The surface that the binder covers is a mostly helical face of an HPt domain-containing protein from Nitrospirota. It combines a greasy central strip with a flank rich in acidic side chains and another that carries basic ones. HPt domains typically relay phosphoryl groups through a histidine in bacterial signalling. The binder is an 81-residue minibinder built from helices. Everything said here about structure or binding is a computed prediction, not a laboratory measurement.

Target sequence: MSSAKEEFIAEASDLLEESGRLILEIQDAFQTGPNPDSVNALFRSIHTLKGLSGLFGQQGISDLSHALESLLDGIRLGKIDVSDEVVRFLFNNIDILRSLVEELSKDKDKEQDVTGHLNNIEVFRNSLSGKTKGPELKGVIDESILMVLSEYEEHRLKTLHSTSYCTTQHFAR

Starting binder sequence: NRRDPRRVRRIMISKLKELAENGDSEAEEAEKRFKDFLEDFFDDYDDEEEYQEYLEELENFFESGLDEEAYEAFIEFLEET

Co-folded model of the target and the binder:
């Protein structure tokens, strides 16, 4: 009889396979305009992965899924245009998630460090946000703390720091 | 949506069953994780009334001390939705 964690691992694998298929649909629709149904379905698949991984205490997978969810939300809201670069980035991160899930299936207690992957997503989002072309704005706002940390971890740590620090340091653009 | 939420529900049920069978040592953290999961599952796109029903049944289960009768009631509720 499969344990609940084995059932989670199987569902996570299926969600990531479906995510790959949905990215291909998004890529194929690129010339005719984005298909909001495929983007929404991809968002929901990643959202489900985040929720289930959190339920099973898989913080690395949950944090990475949360960061991807934020990118997908930008696409859903029309703030980020779908491009070949965005499609490749999504595939790469789905492959990273597949690797993390595969590691779990081999060693259910494996600790997984996703800090580098989270940083890559934050940098990528900043490159797409419509900010100025200069890298100087990245040094003015400490966005990496707010953009790549999960809301769960940020709330759990409960600091005096807040989003107001970032907004009060805003330079005119 | 691309997936039937019944698979997600079944995985949640499997985790609840393990919790009921194994008892108490992480119940407070488990309750927190389940509440966080329900909040994510019933985000802006879902039925608020159904969310409150799920939340109430979950709280009854943990308040019962992970009682098997409360587990079975919660499972019956989940299977009806």
């Amino acid at each position: 009889m499969s344990s609940a964690k084995e059932e989670f691992i199987a569902e996570a694998s299926d969600l990531l396979e479906e995510s790959g298929r949905l990215i291909l649909e998004i890529q194929d629709a690129f010339q005719t305009g984005p298909n909001p149904d495929s983007v929404n379905a991809l968002f929901r698949s990643i959202h489900t992965l985040k929720g289930l991984s959190g339920l099973f205490g898989q913080q690395g997978i949950s944090d990475l899924s949360h960061a991807l969810e934020s990118l997908l939300d930008g696409i859903r809201l029309g703030k980020i245009d779908v491009s070949d670069e965005v499609v490749r980035f999504l595939f790469n991160n789905i492959d990273i998630l597949r690797s993390l899930v595969e590691e779990l299936s081999k060693d259910k207690d494996k600790e997984q460090d996703v800090t580098g992957h989270l940083n890559n997503i934050e940098v990528f989002r900043n490159s797409l946000s419509g900010k100025t072309k200069g890298p100087e704005l990245k040094g003015v706002i400490d966005e990496s703390i707010l953009m790549v940390l999960s809301e769960y971890e940020e709330h759990r740590l409960k600091t005096l720091h807040s989003t107001s620090y970032c907004t009060t340091q805003h330079f005119a653009r | 949506n691309r997936r039937d939420p019944r698979r997600v529900r079944r995985i949640m049920i499997s985790k609840l069953k393990e919790l009921a069978e194994n008892g108490d040592s992480e119940a407070e953290e488990a309750e927190k994780r389940f509440k966080d999961f329900l909040e994510d599952f019933f985000d802006d796109y879902d039925d608020e009334e159904e969310y409150q029903e799920y939340l109430e049944e979950l709280e009854n289960f943990f308040e019962s001390g992970l009682d098997e009768e409360a587990y079975e009631a919660f499972i019956e509720f989940l299977e009806e939705t």

The target's Leu52, Leu55 and Phe56 form the greasy strip, with Gly51, Gly54 and Gly57 close by. Glu7, Glu11 and Asp14 supply the acidic flank, while Arg44, His47 and Lys50 lie on the other side. The starting design meets this surface with its first two helices. On helix 1, Arg7 forms salt bridges with the target's Glu11 and Asp14, and Ile11 sits among Glu7, Phe8, Glu11, Leu52 and Phe56. On helix 2, Phe34 and Phe37 cover Leu55, and Asp40 pairs with Lys50. Each variant below is compared with the working design, which is the best one found up to that point.

## Variant 1: Phe34Asp and Asp40Asn

This variant combines two edits on helix 2 of the binder, Phe34Asp and Asp40Asn. It is predicted to bind far worse, and the starting sequence remains the working design. Phe34 rests against the target's Leu55. Asp40 touches His47, hydrogen-bonds to it through its own backbone, and forms a salt bridge with Lys50. The model offers no reliable placement for either new side chain. A likely reason is charge: one edit puts a negative group beside a greasy leucine, and the other removes the negative partner of a lysine. The pair doesn't show which edit matters more.

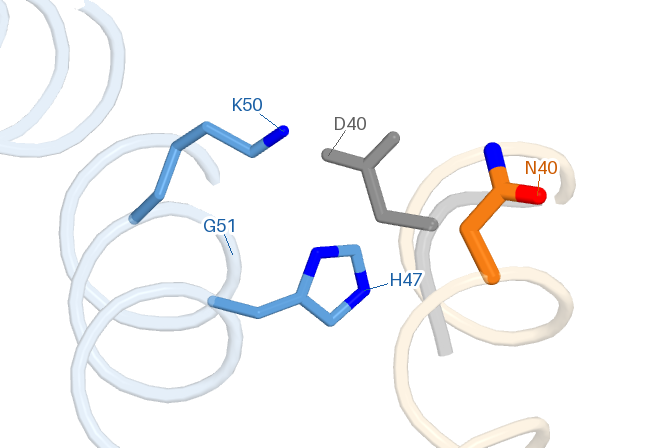
Asp40Asn in close-up, with the old side chain in gray, the new one in orange and the target's His47, Lys50 and Gly51 in blue. Each close-up shows one of several predicted models, with close polar atoms joined by dashes; a bond that most other predictions lack is treated as absent in the text.

## Variant 2: Lys15Met

Here the single edit is Lys15Met, on helix 1 of the binder. The change is predicted to weaken binding greatly, so the working design stays as it is. Lys15 lies against the target's Phe56, and the methionine has no dependable position in the model. A greasy side chain might be expected to suit a phenylalanine, so the contacts don't explain this result.

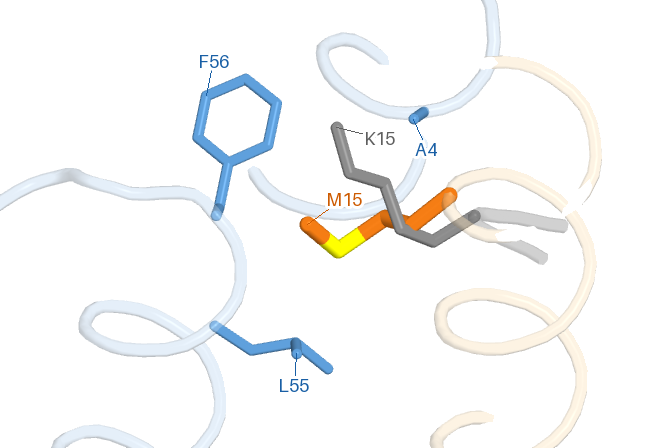
Lys15Met in close-up, with the target's Ala4, Leu55 and Phe56.

## Variant 3: Arg7Gln

The edit Arg7Gln replaces a charged side chain on helix 1 with a neutral, polar one. Predicted binding is about the same, and the working design is kept unchanged. Arg7 forms salt bridges with the target's Glu11 and Asp14. Gln7 gives up both but hydrogen-bonds to Glu11 and rests against it, while the binder's Met12 gains contact with Leu55. The polar contact and the extra greasy one may roughly offset the lost charge pairing.

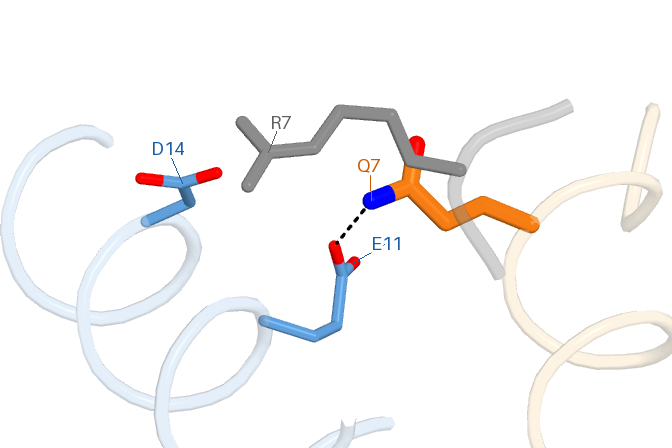
Arg7Gln in close-up, with the target's Glu11 and Asp14.

## Variant 4: Arg2Lys and Arg33Val

Two edits come together here: Arg2Lys near the start of the binder and Arg33Val on helix 2. Together they are predicted to impair binding severely, and neither is carried forward. Arg2 has only glancing contact with the target, near Glu11, Leu15, Glu18, Ala41 and Ser45. Arg33 lies over Leu55. The model places neither replacement with confidence. Arg2Lys keeps the positive charge, whereas Arg33Val loses both charge and length, so the second looks the more disruptive on paper, but nothing here separates them.

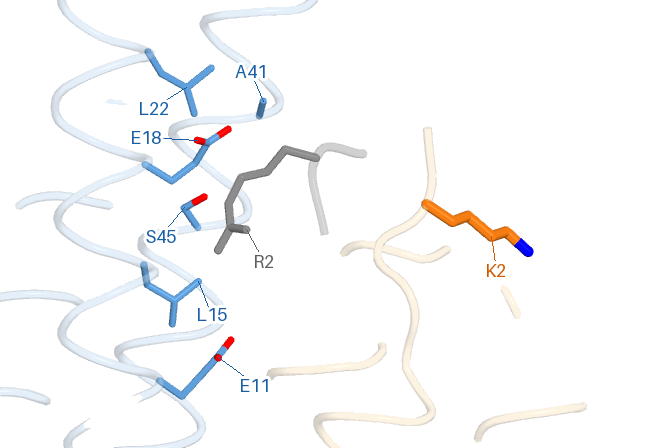
Arg2Lys in close-up, with the variant laid onto the earlier design's pose and the target's Glu11, Leu15, Glu18, Leu22, Ala41 and Ser45 drawn.

## Variant 5: Asp36Pro

In this variant the edit is Asp36Pro, within helix 2. It is predicted to bind worse, and the working design doesn't change. Neither Asp36 nor Pro36 has a lasting contact with the target, yet the whole binder settles differently. Arg3 gains a salt bridge with Glu11, and Val8 reaches Glu11 and Thr48. In exchange, Ile11 leaves Leu52, Ser14 loses its hydrogen bond to Glu7, and Glu18 loses the one its side chain makes to the backbone of Ala4. Proline fits poorly inside a helix, so a disturbed helix 2 may lie behind the shift.

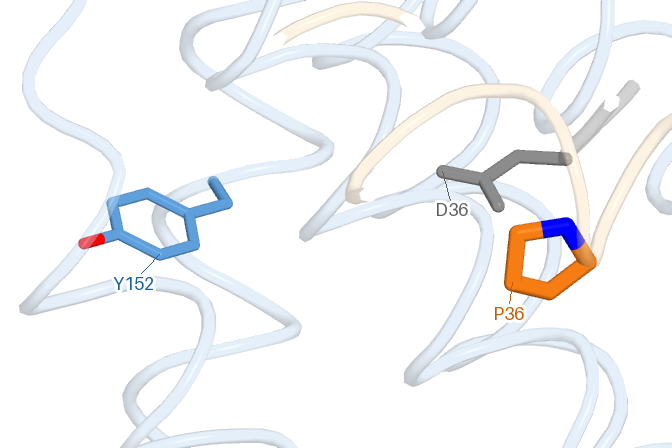
Asp36Pro in close-up, with the target's Tyr152.

## Variant 6: Phe37Tyr

Phe37Tyr adds a single hydroxyl group to an aromatic side chain on helix 2. The edit is predicted to diminish binding, and Phe37 is retained. The phenylalanine covers the target's Gly51, Leu52 and Leu55, while the tyrosine has only passing contact with Thr48. The pose moves as well: Val8 gains Glu11 and Thr48, and Met12 gains Leu52, but Ser14 loses Ala4 and Glu7, and Glu18 no longer rests on Ala4. The added polar group probably suits this greasy pocket less well than a plain ring does.

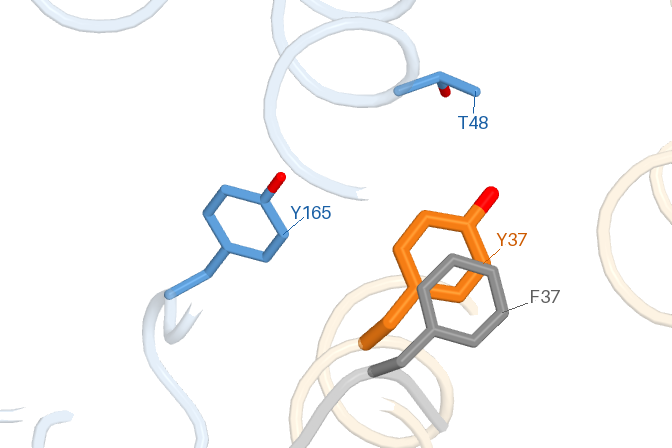
Phe37Tyr in close-up, with the old binder laid onto the new pose and the target's Thr48 and Tyr165 drawn.

## Variant 7: Asp4Arg

The edit Asp4Arg reverses the charge of a residue near the start of helix 1. It is predicted to improve binding, and the arginine becomes part of the working design. Asp4 makes no lasting contact with the target. Arg4 lies along Leu15 and hydrogen-bonds to Ser45. The pose shifts a little, and Arg7 gives up its salt bridge with Asp14 but not the one with Glu11. Swapping a negative charge for a positive one plausibly helps beside a target surface that carries several acidic residues.

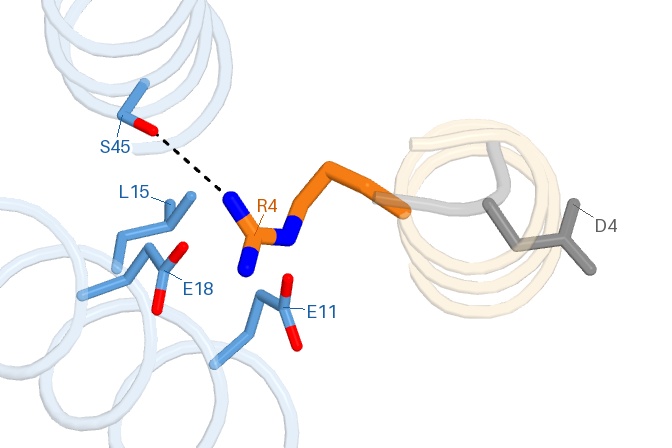
Asp4Arg in close-up, with the target's Glu11, Leu15, Glu18 and Ser45.

## Variant 8: Ser14Lys

Made on the design that carries Arg4, this variant has one edit, Ser14Lys, on helix 1. Binding is predicted to strengthen, and Lys14 joins the working design. Ser14 touches the target's Ala4 and hydrogen-bonds to Glu7. Lys14 keeps contact with both residues, adds Ser3, forms a salt bridge with Glu7, and hydrogen-bonds to the backbone of Ser2. The longer, positively charged side chain appears to suit the acidic Glu7 better than a short neutral one.

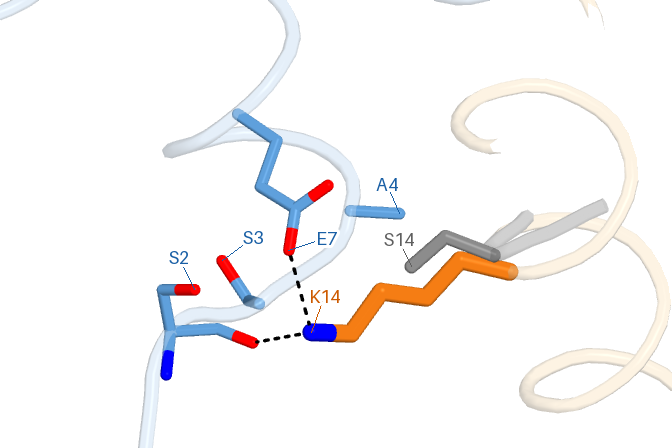
Ser14Lys in close-up, with the target's Ser2, Ser3, Ala4 and Glu7.

## Variant 9: Arg33Asn

Arg33Asn shortens a side chain on helix 2 and removes its charge. The variant is predicted to bind worse, and Arg33 stays in the working design. In that design Arg33 spans the target's Leu55 and Gly57, whereas Asn33 reaches only Leu55. On helix 1, Ile11 also loses its contact with Leu52. The asparagine is probably too short to cover the same ground.

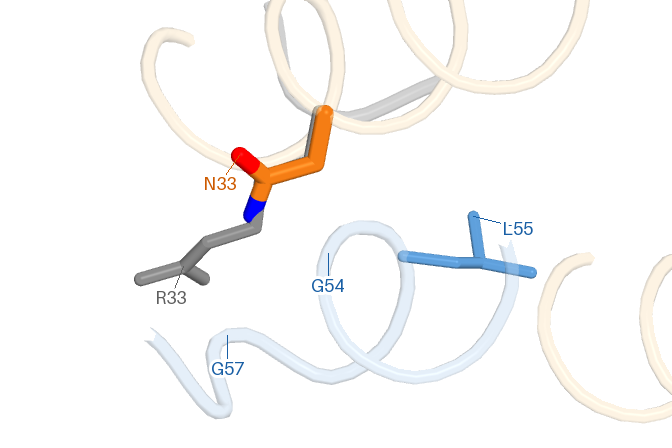
Arg33Asn in close-up, with the target's Gly54, Leu55 and Gly57.

## Variant 10: Lys15His and Asp44Leu

This variant pairs Lys15His on helix 1 with Asp44Leu on helix 2. The combination is predicted to boost binding, and both edits enter the working design. Lys15 lies against the target's Phe56, while His15 touches both Leu55 and Phe56. Asp44 only brushes Arg44, while Leu44 rests on Arg44 and His47. One contact is given up, the salt bridge between the binder's Asp40 and Lys50. The gain may come from broader contact at both positions, but the two edits are not separated, so neither can claim it.

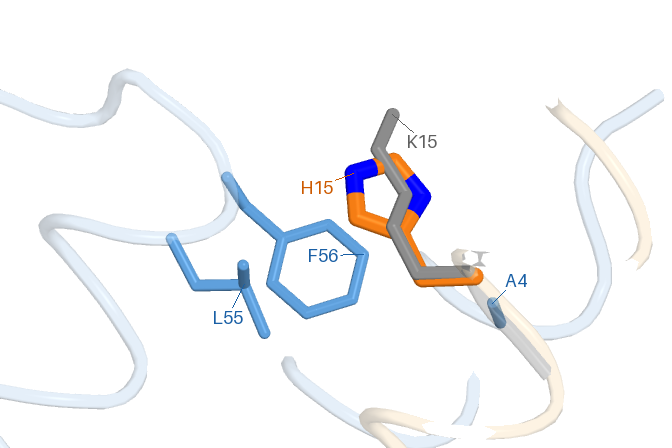
Lys15His in close-up, with the target's Ala4, Leu55 and Phe56.

## Variant 11: Glu57Ala

Glu57Ala is an edit on helix 3 of the binder. Predicted binding hardly changes, and the working design keeps Glu57. Neither the glutamate nor the alanine has a lasting contact with the target, and no other contact is altered. That fits a position away from the interface.

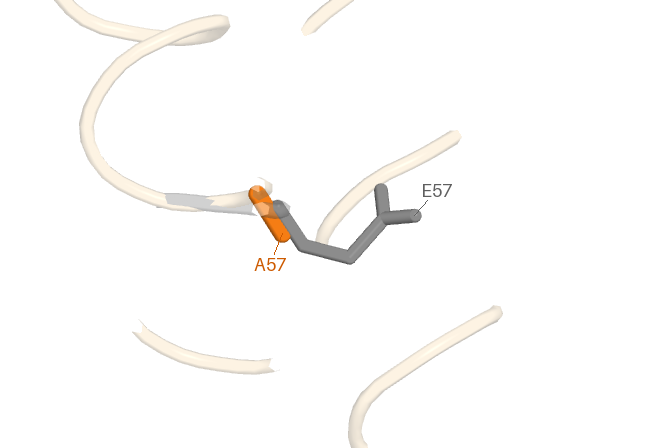
Glu57Ala in close-up, with no target residue close enough to be drawn.

## Variant 12: Phe41Met and Asp47Asn

Two edits are made at once, Phe41Met on helix 2 and Asp47Asn in the loop after it. The variant is predicted to bind far worse, so both are left out. Phe41 has no lasting contact with the target, and Met41 only grazes Thr48. Residue 47 makes none in either form. Even so, the pose shifts: Val8 gains Glu11 and Thr48, and Met12 gains Leu52, while Lys14 loses contact with Glu7, Arg33 with Gly57 and Phe34 with Leu55. The contacts record this rearrangement but don't explain what causes it, or which edit is responsible.

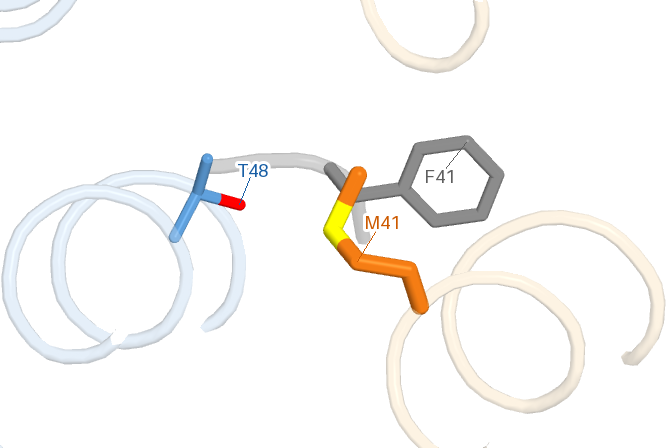
Phe41Met in close-up, with the old binder laid onto the new pose and the target's Thr48 drawn.

## Variant 13: Asp40Ser

The edit Asp40Ser tests the helix 2 aspartate by itself. It is predicted to weaken binding greatly, and Asp40 is kept. In the working design Asp40 lies against the target's His47 and Gly51, and its backbone hydrogen-bonds to His47. Ser40 still hydrogen-bonds to His47 but gives up the rest. Elsewhere, Val8 gains Glu11 and Thr48, and Met12 gains Leu52, while Lys14 loses Ser3, Arg33 loses Gly57 and Phe34 loses Leu55. A smaller, uncharged side chain seems a poor substitute beside the target's histidine and nearby lysine.

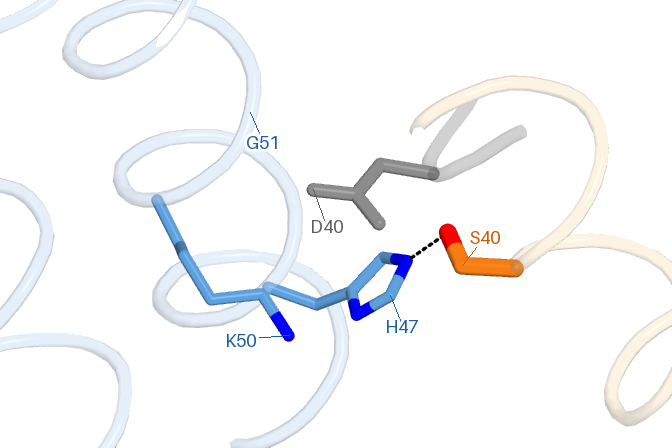
Asp40Ser in close-up, with the target's His47, Lys50 and Gly51.

## Variant 14: Arg33Asn in the updated design

Arg33Asn appears again, this time on the design that carries His15 and Leu44. The edit is predicted to impair binding severely, and Arg33 remains. The arginine covers the target's Leu55 and Gly57, but Asn33 makes only light contact with Gly54 and Leu55. The binder's Asp43 also loses its contact with His47. As before, the shorter side chain probably can't replace the arginine's reach.

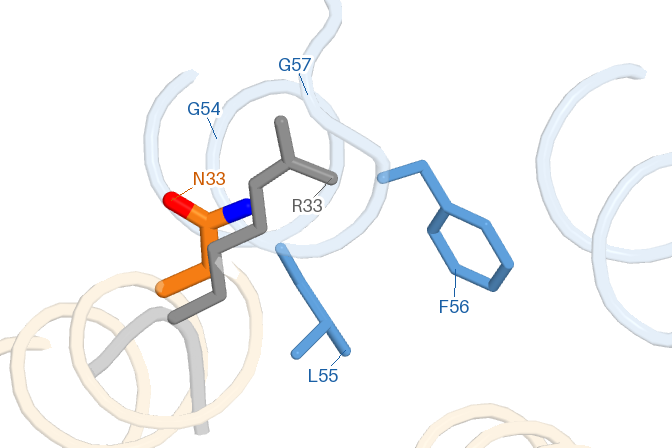
Arg33Asn in close-up, with the target's Gly54, Leu55, Phe56 and Gly57.

## Variant 15: Phe34Tyr and Phe37Met

This variant changes two neighbouring aromatics on helix 2, through Phe34Tyr and Phe37Met. The pair is predicted to diminish binding by a large margin, and both phenylalanines stay. Tyr34 keeps its contact with the target's Leu55. Met37 holds on to Gly51 and Leu55 but loses Leu52, and Asp43 again parts from His47. Replacing a flat ring with a flexible chain may cost some greasy contact at position 37, though these modest losses don't fully account for so large a drop, and the edits are not separated.

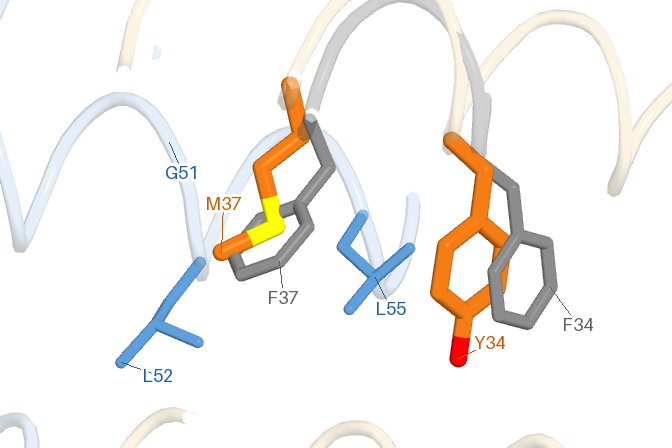
Phe37Met and Phe34Tyr in close-up, with the target's Gly51, Leu52 and Leu55.

## Variant 16: Arg7Trp and Arg33Lys

The edits are Arg7Trp on helix 1 and Arg33Lys on helix 2. Together they are predicted to bind far worse, and neither is adopted. Arg7 forms a salt bridge with the target's Glu11, and Arg33 covers Leu55 and Gly57. Neither new side chain has a trustworthy position in the model. Tryptophan can't supply the positive charge that Glu11 pairs with, while lysine does keep the charge at position 33, but the share of each edit is unknown.

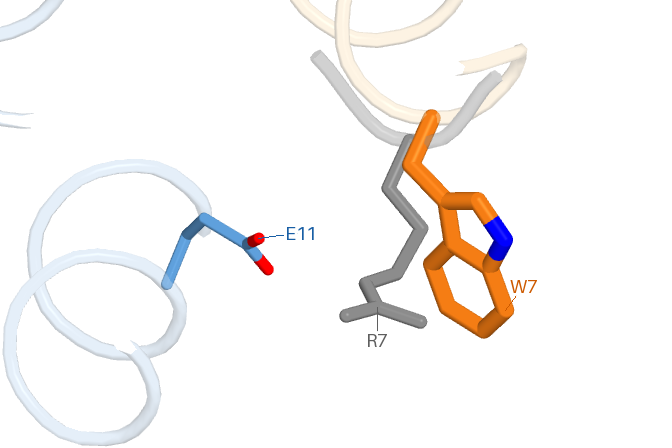
Arg7Trp in close-up, with the variant laid onto the earlier design's pose and the target's Glu11 drawn.

## The final design

The best design overall is the one that carries Asp4Arg, Ser14Lys, Lys15His and Asp44Leu. It is predicted to bind far better than the starting design.

Final binder sequence: NRRRPRRVRRIMIKHLKELAENGDSEAEEAEKRFKDFLEDFFDLYDDEEEYQEYLEELENFFESGLDEEAYEAFIEFLEET

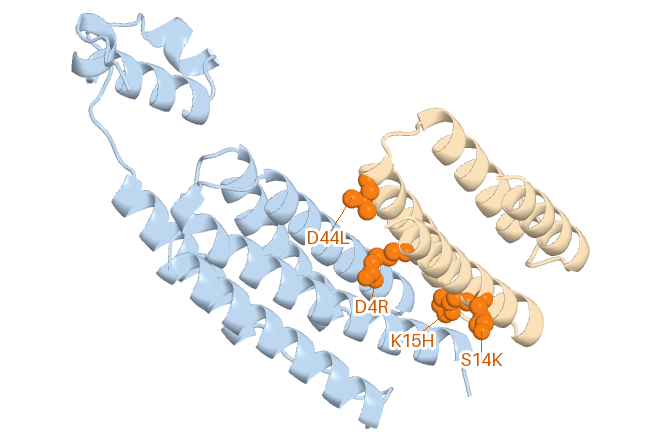
The whole final complex, with the target in pale blue, the binder in pale orange, and the side chains that differ from the start shown as orange spheres.

## What this target wants from a binder

The predictions favor positive side chains on helix 1 facing the target's acidic flank. In the final model Arg4 and Arg7 both pair with Glu11, and Lys14 pairs with Glu7. Arg4 and Lys14 each help when introduced alone. Position 7 is more forgiving, since glutamine does about as well in the starting design. Tryptophan there appears only in a poor pair.

The greasy strip of Leu52, Leu55 and Phe56 calls for nonpolar side chains. Phe37 is the clearest case: tyrosine alone is unfavorable, and methionine fares badly alongside Phe34Tyr. Phe34 also looks worth keeping, though it is never tested by itself. Ile11 and Met12 contribute contacts here but are never varied.

At position 33 the predictions favor arginine. Asparagine alone is unfavorable in two backgrounds, and valine and lysine occur only in pairs that do poorly. At position 15, histidine belongs to a favorable pair, while methionine alone is strongly unfavorable.

Beside His47, Asp40 is best left alone: serine is strongly unfavorable by itself, and asparagine appears in a poor pair. Leu44 reaches Arg44 and His47, but its benefit can't be separated from that of His15.

Contact isn't the whole story. Proline at position 36 is unfavorable although that residue doesn't touch the target, and changing Phe41 together with Asp47 is worse still. Glu57, by contrast, seems free to vary, at least to alanine.